Tuning a nanobody against a Laceyella sterol carrier protein

The starting design is a nanobody that sits across a helix and a neighbouring strand of its target, a sterol carrier protein from Laceyella.

Target sequence: MELIRIFTSMAEKINQDPTGISHLNDVYQLEVTSGIYQVRFADGQAEWAEGNKWEPTCSLQIKDEDLLKLVTGKLGATTAVMMGKLKVKGSIEAALRLQKVLKHYAS

Starting nanobody: EVQLVESGGGVVQPGGSLRLSCAASGFAVSDAAMYWYRQAAGIERELIASILRSGDINYVDSVKGRFTISRDNSENTMYLQMNSLRAEDTGLYYCAKGVLERIDGIYRLNPANWVWGQGTLVTVSS

Residues are numbered sequentially along each chain, not by an antibody scheme. On the helix, the nanobody's A33, L52 and R53 gather around target E12, S50 and N58 meet target Q16, and L109 and W114 rest against target N15. The long CDR3 loop also follows the strand, pairing backbones with target W48 and E50, while its R102 and R108 form salt bridges with target E50 and E47. All structures and outcomes here are computed, not measured.

Each variant is built from the best design so far, called the baseline, and compared with it. Mutations always refer to the nanobody.

1. What does N58T+G105K+Y107H do? Prediction: computed binding goes down sharply. In the baseline, N58 touches target Q16, G105 makes a backbone hydrogen bond with target E50, and Y107 lies against target I4, W48 and E50. Histidine may not cover that broad patch, but the variant has no reliable pose to show which mutation matters.

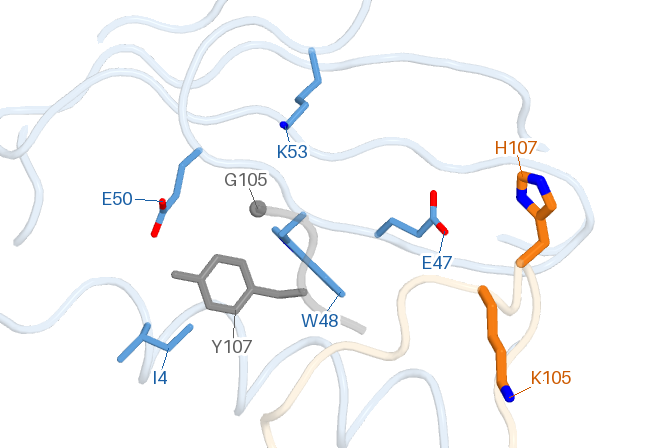
Y107H and G105K overlaid on the baseline pose near target W48 and E50, with old side chains gray, new ones orange and target residues blue. These views use one predicted model apiece and draw its polar contacts as dashes; the discussion ignores those that don't recur across predictions.

2. How does R102L+G105K fare? Prediction: it is expected to be a much weaker binder. Both CDR3 positions face target E50, and leucine cannot replace arginine's salt bridge. Losing that charge pair is a plausible cost, although the variant's placement is uncertain.

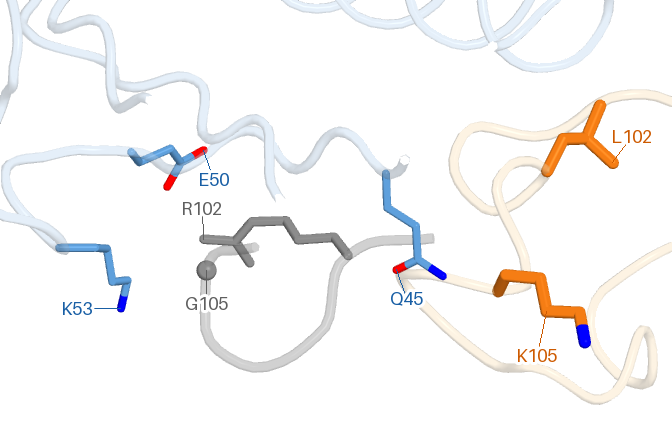
G105K and R102L overlaid on the baseline pose near target Q45, E50 and K53.

3. What about R53H+R102Q+Y107K? Prediction: it ranks far lower. The arginines that pair with target E12 and E50 both go, along with the ring lying on target W48. The new contacts are unresolved, but the helix and strand may lose support together.

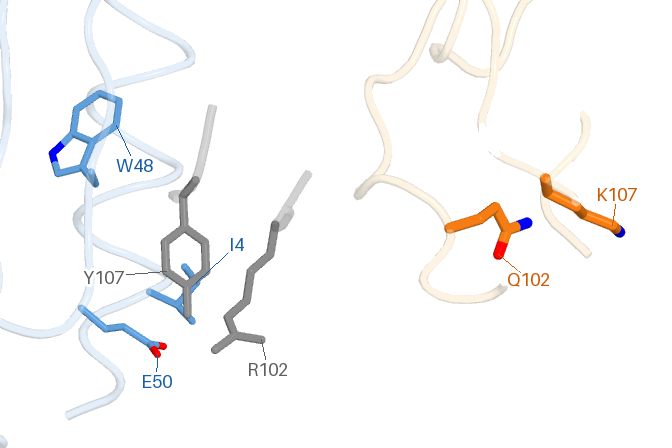
Y107K and R102Q overlaid on the baseline pose near target I4, W48 and E50.

4. What follows from R53I+L109F+W114N? Prediction: the modelled interaction gets weaker. Isoleucine lacks the charge that pairs with target E12, phenylalanine adds bulk by target A11, and asparagine offers target N15 less surface than tryptophan. Without a dependable pose, all remain suspects.

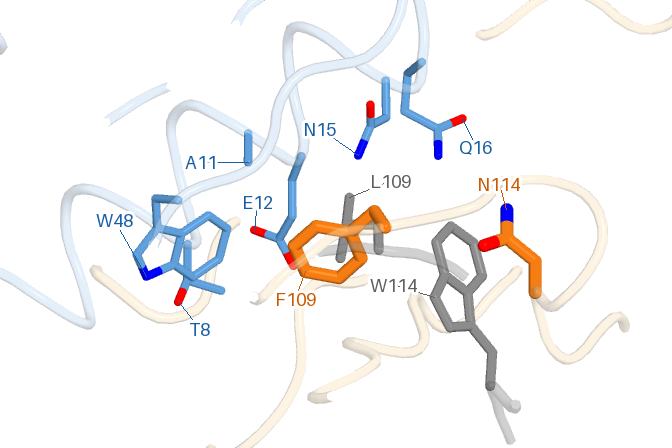
L109F and W114N beside target A11, E12 and N15.

5. How does L109Y+W114N compare? Prediction: it is tolerated, ranking about the same, so the baseline stays. Y109 keeps leucine's contacts with target A11 and N15 and adds packing and a hydrogen bond to target E12, against which R53 now also packs. However, N114 has no stable partner, R102 loses its salt bridge, and L52 and L100 let go of target Q16 and T8 respectively. The gains and losses seem to cancel.

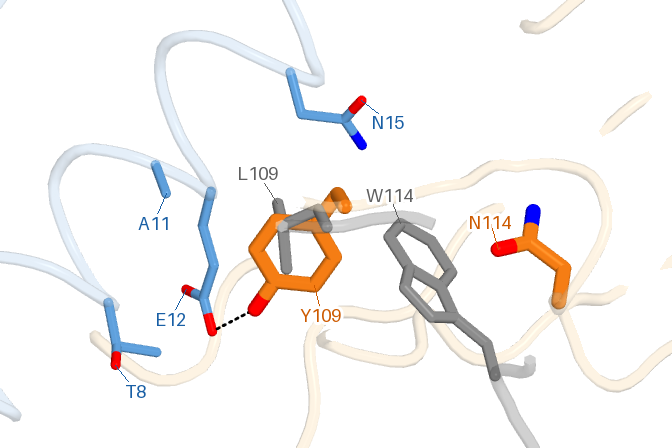
L109Y and W114N beside target T8, A11, E12 and N15.

6. What happens with A33Y+R102K? Prediction: computed binding falls steeply. The small A33 in CDR1 sits directly against target E12, where a tyrosine may not fit. Lysine keeps the charge facing target E50 but shortens its reach. The model is too uncertain to separate these ideas.

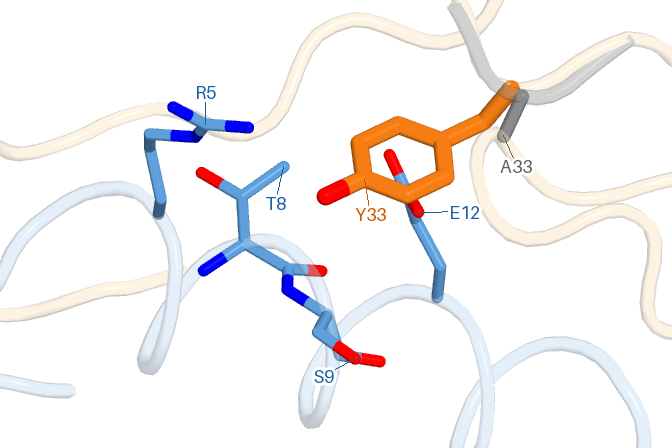
A33Y overlaid on the baseline pose near target T8, S9 and E12.

7. Where does A33K+L100Y+W114S land? Prediction: far below the baseline. The original residues lean on target E12, T8 and N15 respectively. Lysine could complement the glutamate's charge, but enlarging two side chains while shrinking another may spoil the fit along the helix. No clear binding arrangement emerges.

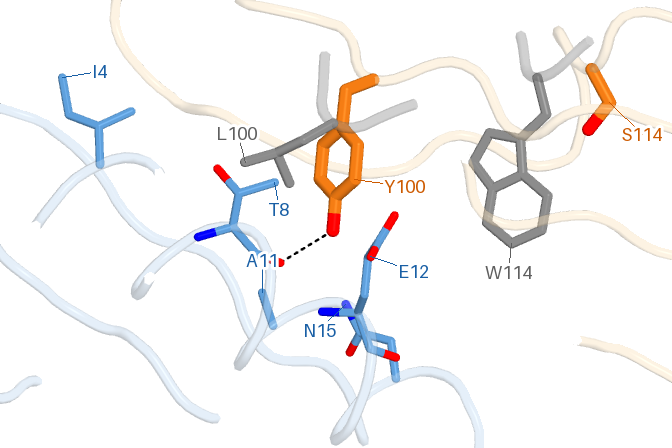
L100Y and W114S beside target T8, A11 and N15.

8. What is the effect of A33N+I57N? Prediction: the pair is expected to be very damaging. A33 nestles against target E12, whereas I57 in CDR2 only grazes target Q16. Asparagine could crowd the first site or unsettle the loop at the second, though the variant cannot be placed well enough to tell.

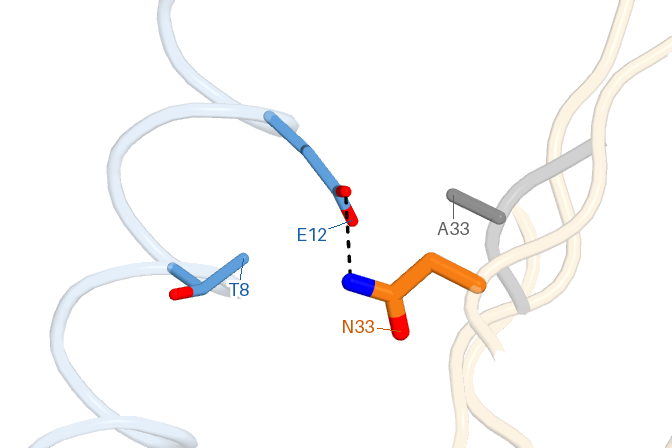
A33N beside target T8 and E12.

9. How about Y35R+Y107F+R108S? Prediction: the modelled interaction gets much weaker. Phenylalanine lacks the hydroxyl that Y107 can offer target E50, and serine cannot form a salt bridge with target E47. Arginine also puts a charge where Y35 skims the helix. Any of these could contribute, and the new geometry is unclear.

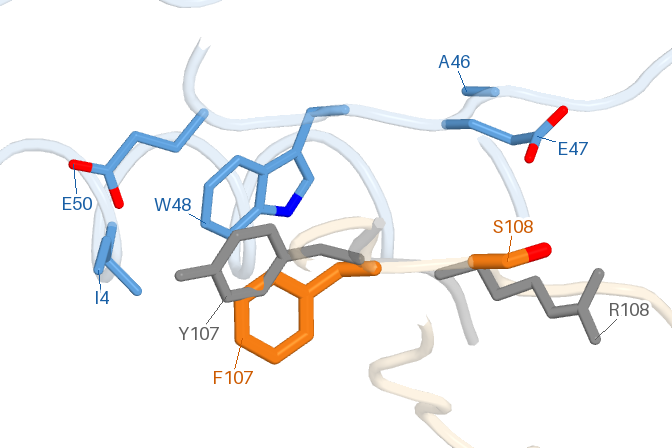
Y107F and R108S beside target E47, W48 and E50.

10. What does R53W+N58Q+G105K change? Prediction: it ranks much lower. A bulky neutral ring replaces the arginine paired with target E12, while side chains grow beside target Q16 and E50. The missing salt bridge is a reasonable suspect, but no trustworthy pose confirms it.

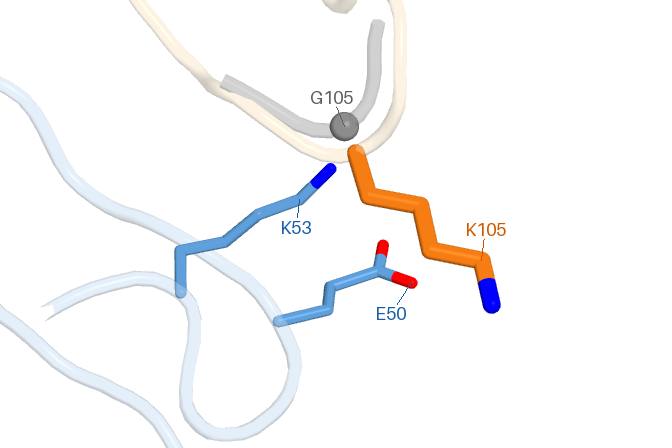
G105K beside target E50 and K53.

11. How does S50K+D56G+L100I perform? Prediction: it is expected to be a far weaker binder. The short S50 hydrogen-bonds to target Q16, D56 brushes the same residue, and L100 rests on target T8. Lysine may be too long there and glycine may loosen CDR2, though the resulting contacts are unknown.

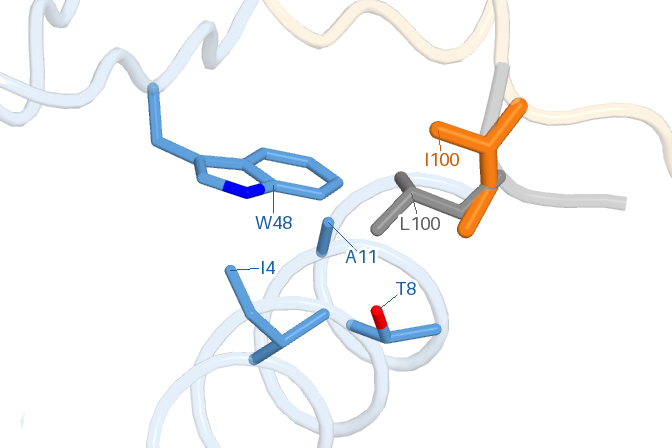
L100I beside target I4, T8, A11 and W48.

12. What comes of L109Y+W114Y? Prediction: computed binding goes up, and this variant becomes the baseline. Y109 again adds packing and a hydrogen bond to target E12. Y114 hydrogen-bonds to target N15, where tryptophan simply packs, and Y35 gains a bond to that residue too. L100 shifts from target T8 to W48, while R102 and G105 lose their bonds to target E50. Variant 5 differs only at position 114, so alongside Y109, tyrosine outranks asparagine there, probably because it carries a polar group far enough to reach target N15.

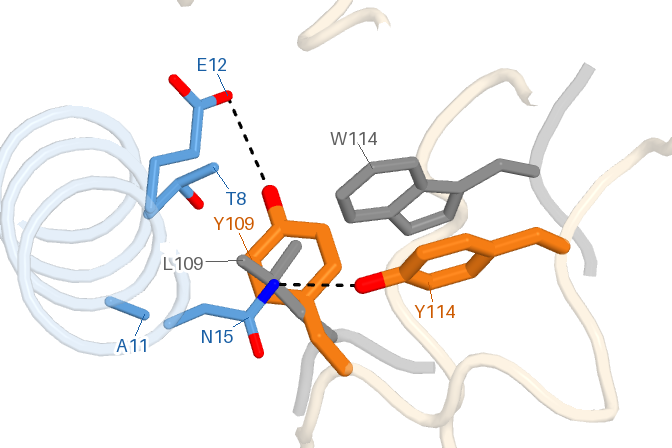
L109Y and W114Y beside target T8, A11, E12 and N15.

13. What does G105V+Y109H do to this baseline? Prediction: computed binding drops a long way. G105 now only skirts the target strand, and branched valine could restrict the loop's shape. Histidine may not reproduce the spread of Y109 over target A11, E12 and N15. An uncertain pose leaves both explanations open.

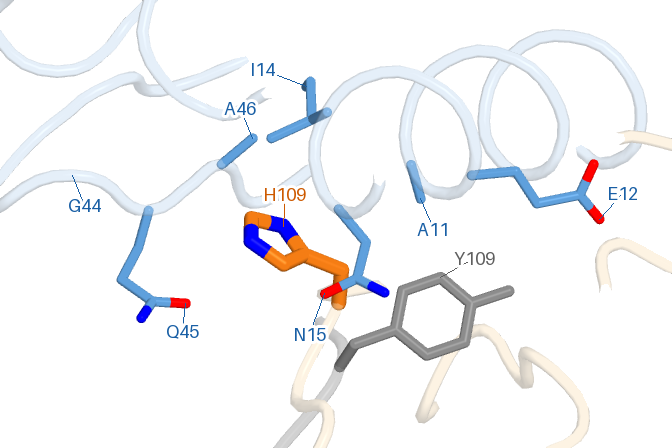
Y109H beside target A11, E12 and N15.

14. Where does R53Q+G105F+R108Q rank? Prediction: far lower. Glutamine is polar but neutral, so it cannot sustain the salt bridges to target E12 and E47. Phenylalanine also adds a large ring to CDR3. Lost charge pairing may explain the result, but the variant has no convincing placement.

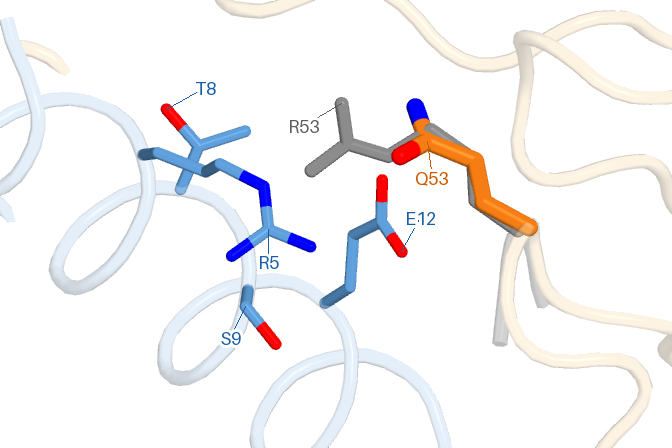
R53Q overlaid on the baseline pose near target T8, S9 and E12.

15. What happens with L52K+L100I? Prediction: the modelled interaction weakens greatly. L52 lies across target E12, K13 and Q16, and L100 touches target W48. Lysine might be repelled by target K13, and isoleucine's earlier branching might disturb CDR3 packing. The structure is too doubtful to decide.

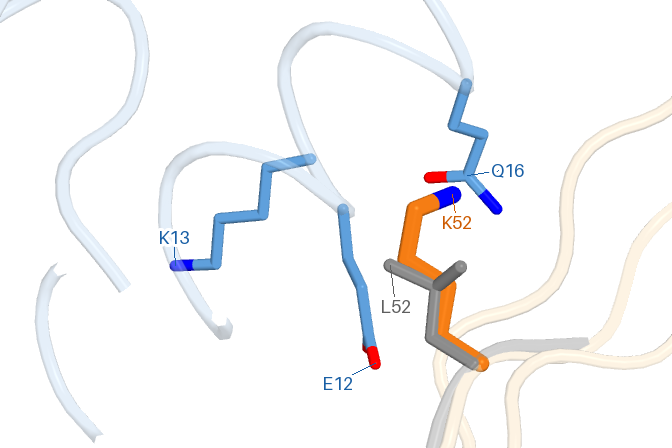
L52K overlaid on the baseline pose near target E12, K13 and Q16.

16. How does N58S+G98P+G105K fare? Prediction: it is expected to be a stronger binder, and all three mutations join the baseline. K105 packs against target E50 and restores the backbone hydrogen bond there. S58 still touches target Q16, and P98 only brushes target N15. Elsewhere, D104 gains a salt bridge to target K53, I106 packs against that lysine, and D56 gains a backbone hydrogen bond with target Q16, although Y109 loses its bond to target E12. Proline may stiffen CDR3 while lysine suits the acidic strand, but no single mutation can take the credit. G105K also appears in three much lower-ranked variants, so the surrounding sequence seems to matter.

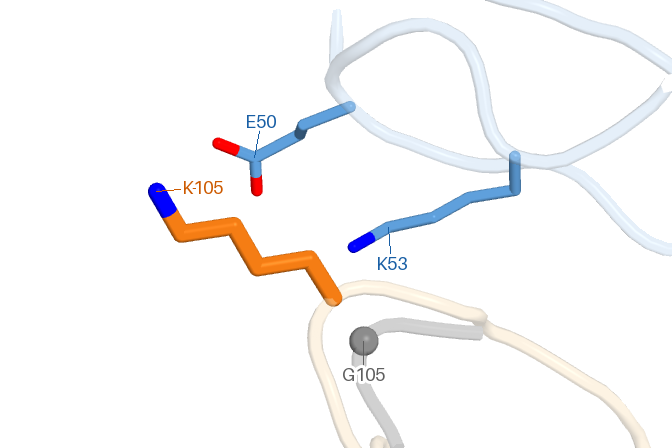
G105K beside target E50 and K53.

17. What about Y35F+L52M+R53F? Prediction: the combination is expected to be highly damaging. It removes the hydroxyl that bonds to target N15 and the charge that pairs with target E12, and reshapes the side chain over target K13. Nonpolar groups probably serve this polar helix poorly, though the new contacts cannot be read reliably.

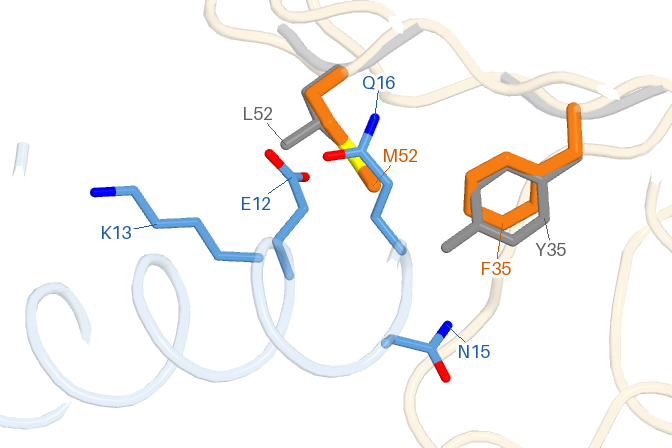
L52M and Y35F beside target E12, K13, N15 and Q16.

18. What is the effect of R102Y+Y109L? Prediction: computed binding goes down sharply. In this baseline R102 again forms a salt bridge with target E50, which tyrosine trades for a hydrogen bond and packing. L109 touches target A11 and E12 but not N15. D56 and D104 lose their backbone hydrogen bonds, and K105 stops packing against target E50. New packing by Y35, P98 and Y107 apparently does not make up the difference.

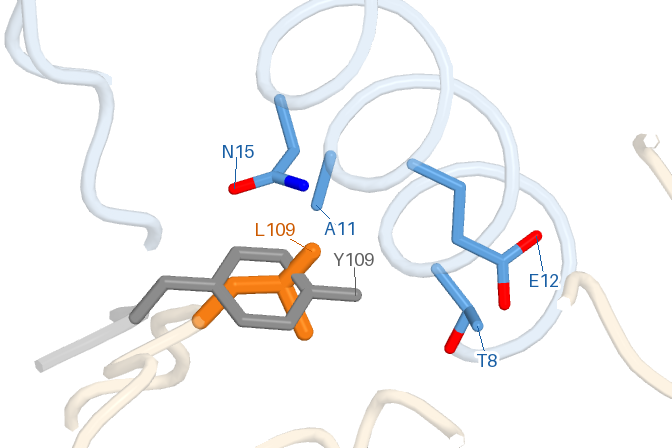
Y109L beside target T8, A11, E12 and N15.

The best design is variant 16, which carries N58S+G98P+G105K+L109Y+W114Y. It ranks far above the starting nanobody in predicted binding, and its interface is modelled with moderate confidence.

Final nanobody: EVQLVESGGGVVQPGGSLRLSCAASGFAVSDAAMYWYRQAAGIERELIASILRSGDISYVDSVKGRFTISRDNSENTMYLQMNSLRAEDTGLYYCAKPVLERIDKIYRYNPANYVWGQGTLVTVSS

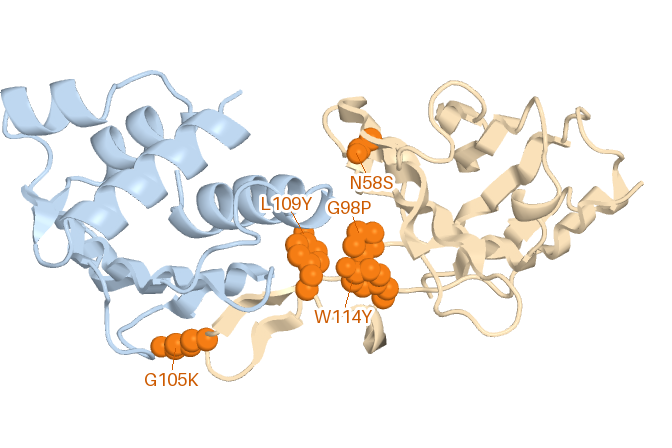
The final complex, with the target pale blue, the nanobody pale orange and the side chains that differ from the start as orange spheres.

So what does this target want from a binder? Along the helix, the predictions favor close packing combined with polar partners. That means a small A33 and a positive R53 at target E12, leucine at 52 across target E12, K13 and Q16, and short polar residues at 50 and 58 beside target Q16. Tyrosines at 35 and 114 hydrogen-bond to target N15, while another at 109 covers target A11, E12 and N15.

Along the strand, they favor a CDR3 that pairs backbones through positions 105 and 107, lays the ring of Y107 on target W48, and matches charges: R102 and K105 at target E50, R108 at target E47, and D104 at target K53. K105 is favored in the company of S58, P98, Y109 and Y114.

The predictions argue against combinations that replace the salt-bridging arginines, enlarge A33, put lysine at 50 or 52, or give up Y107. Because every variant changes several residues, these preferences are firmer for the combinations than for any single position.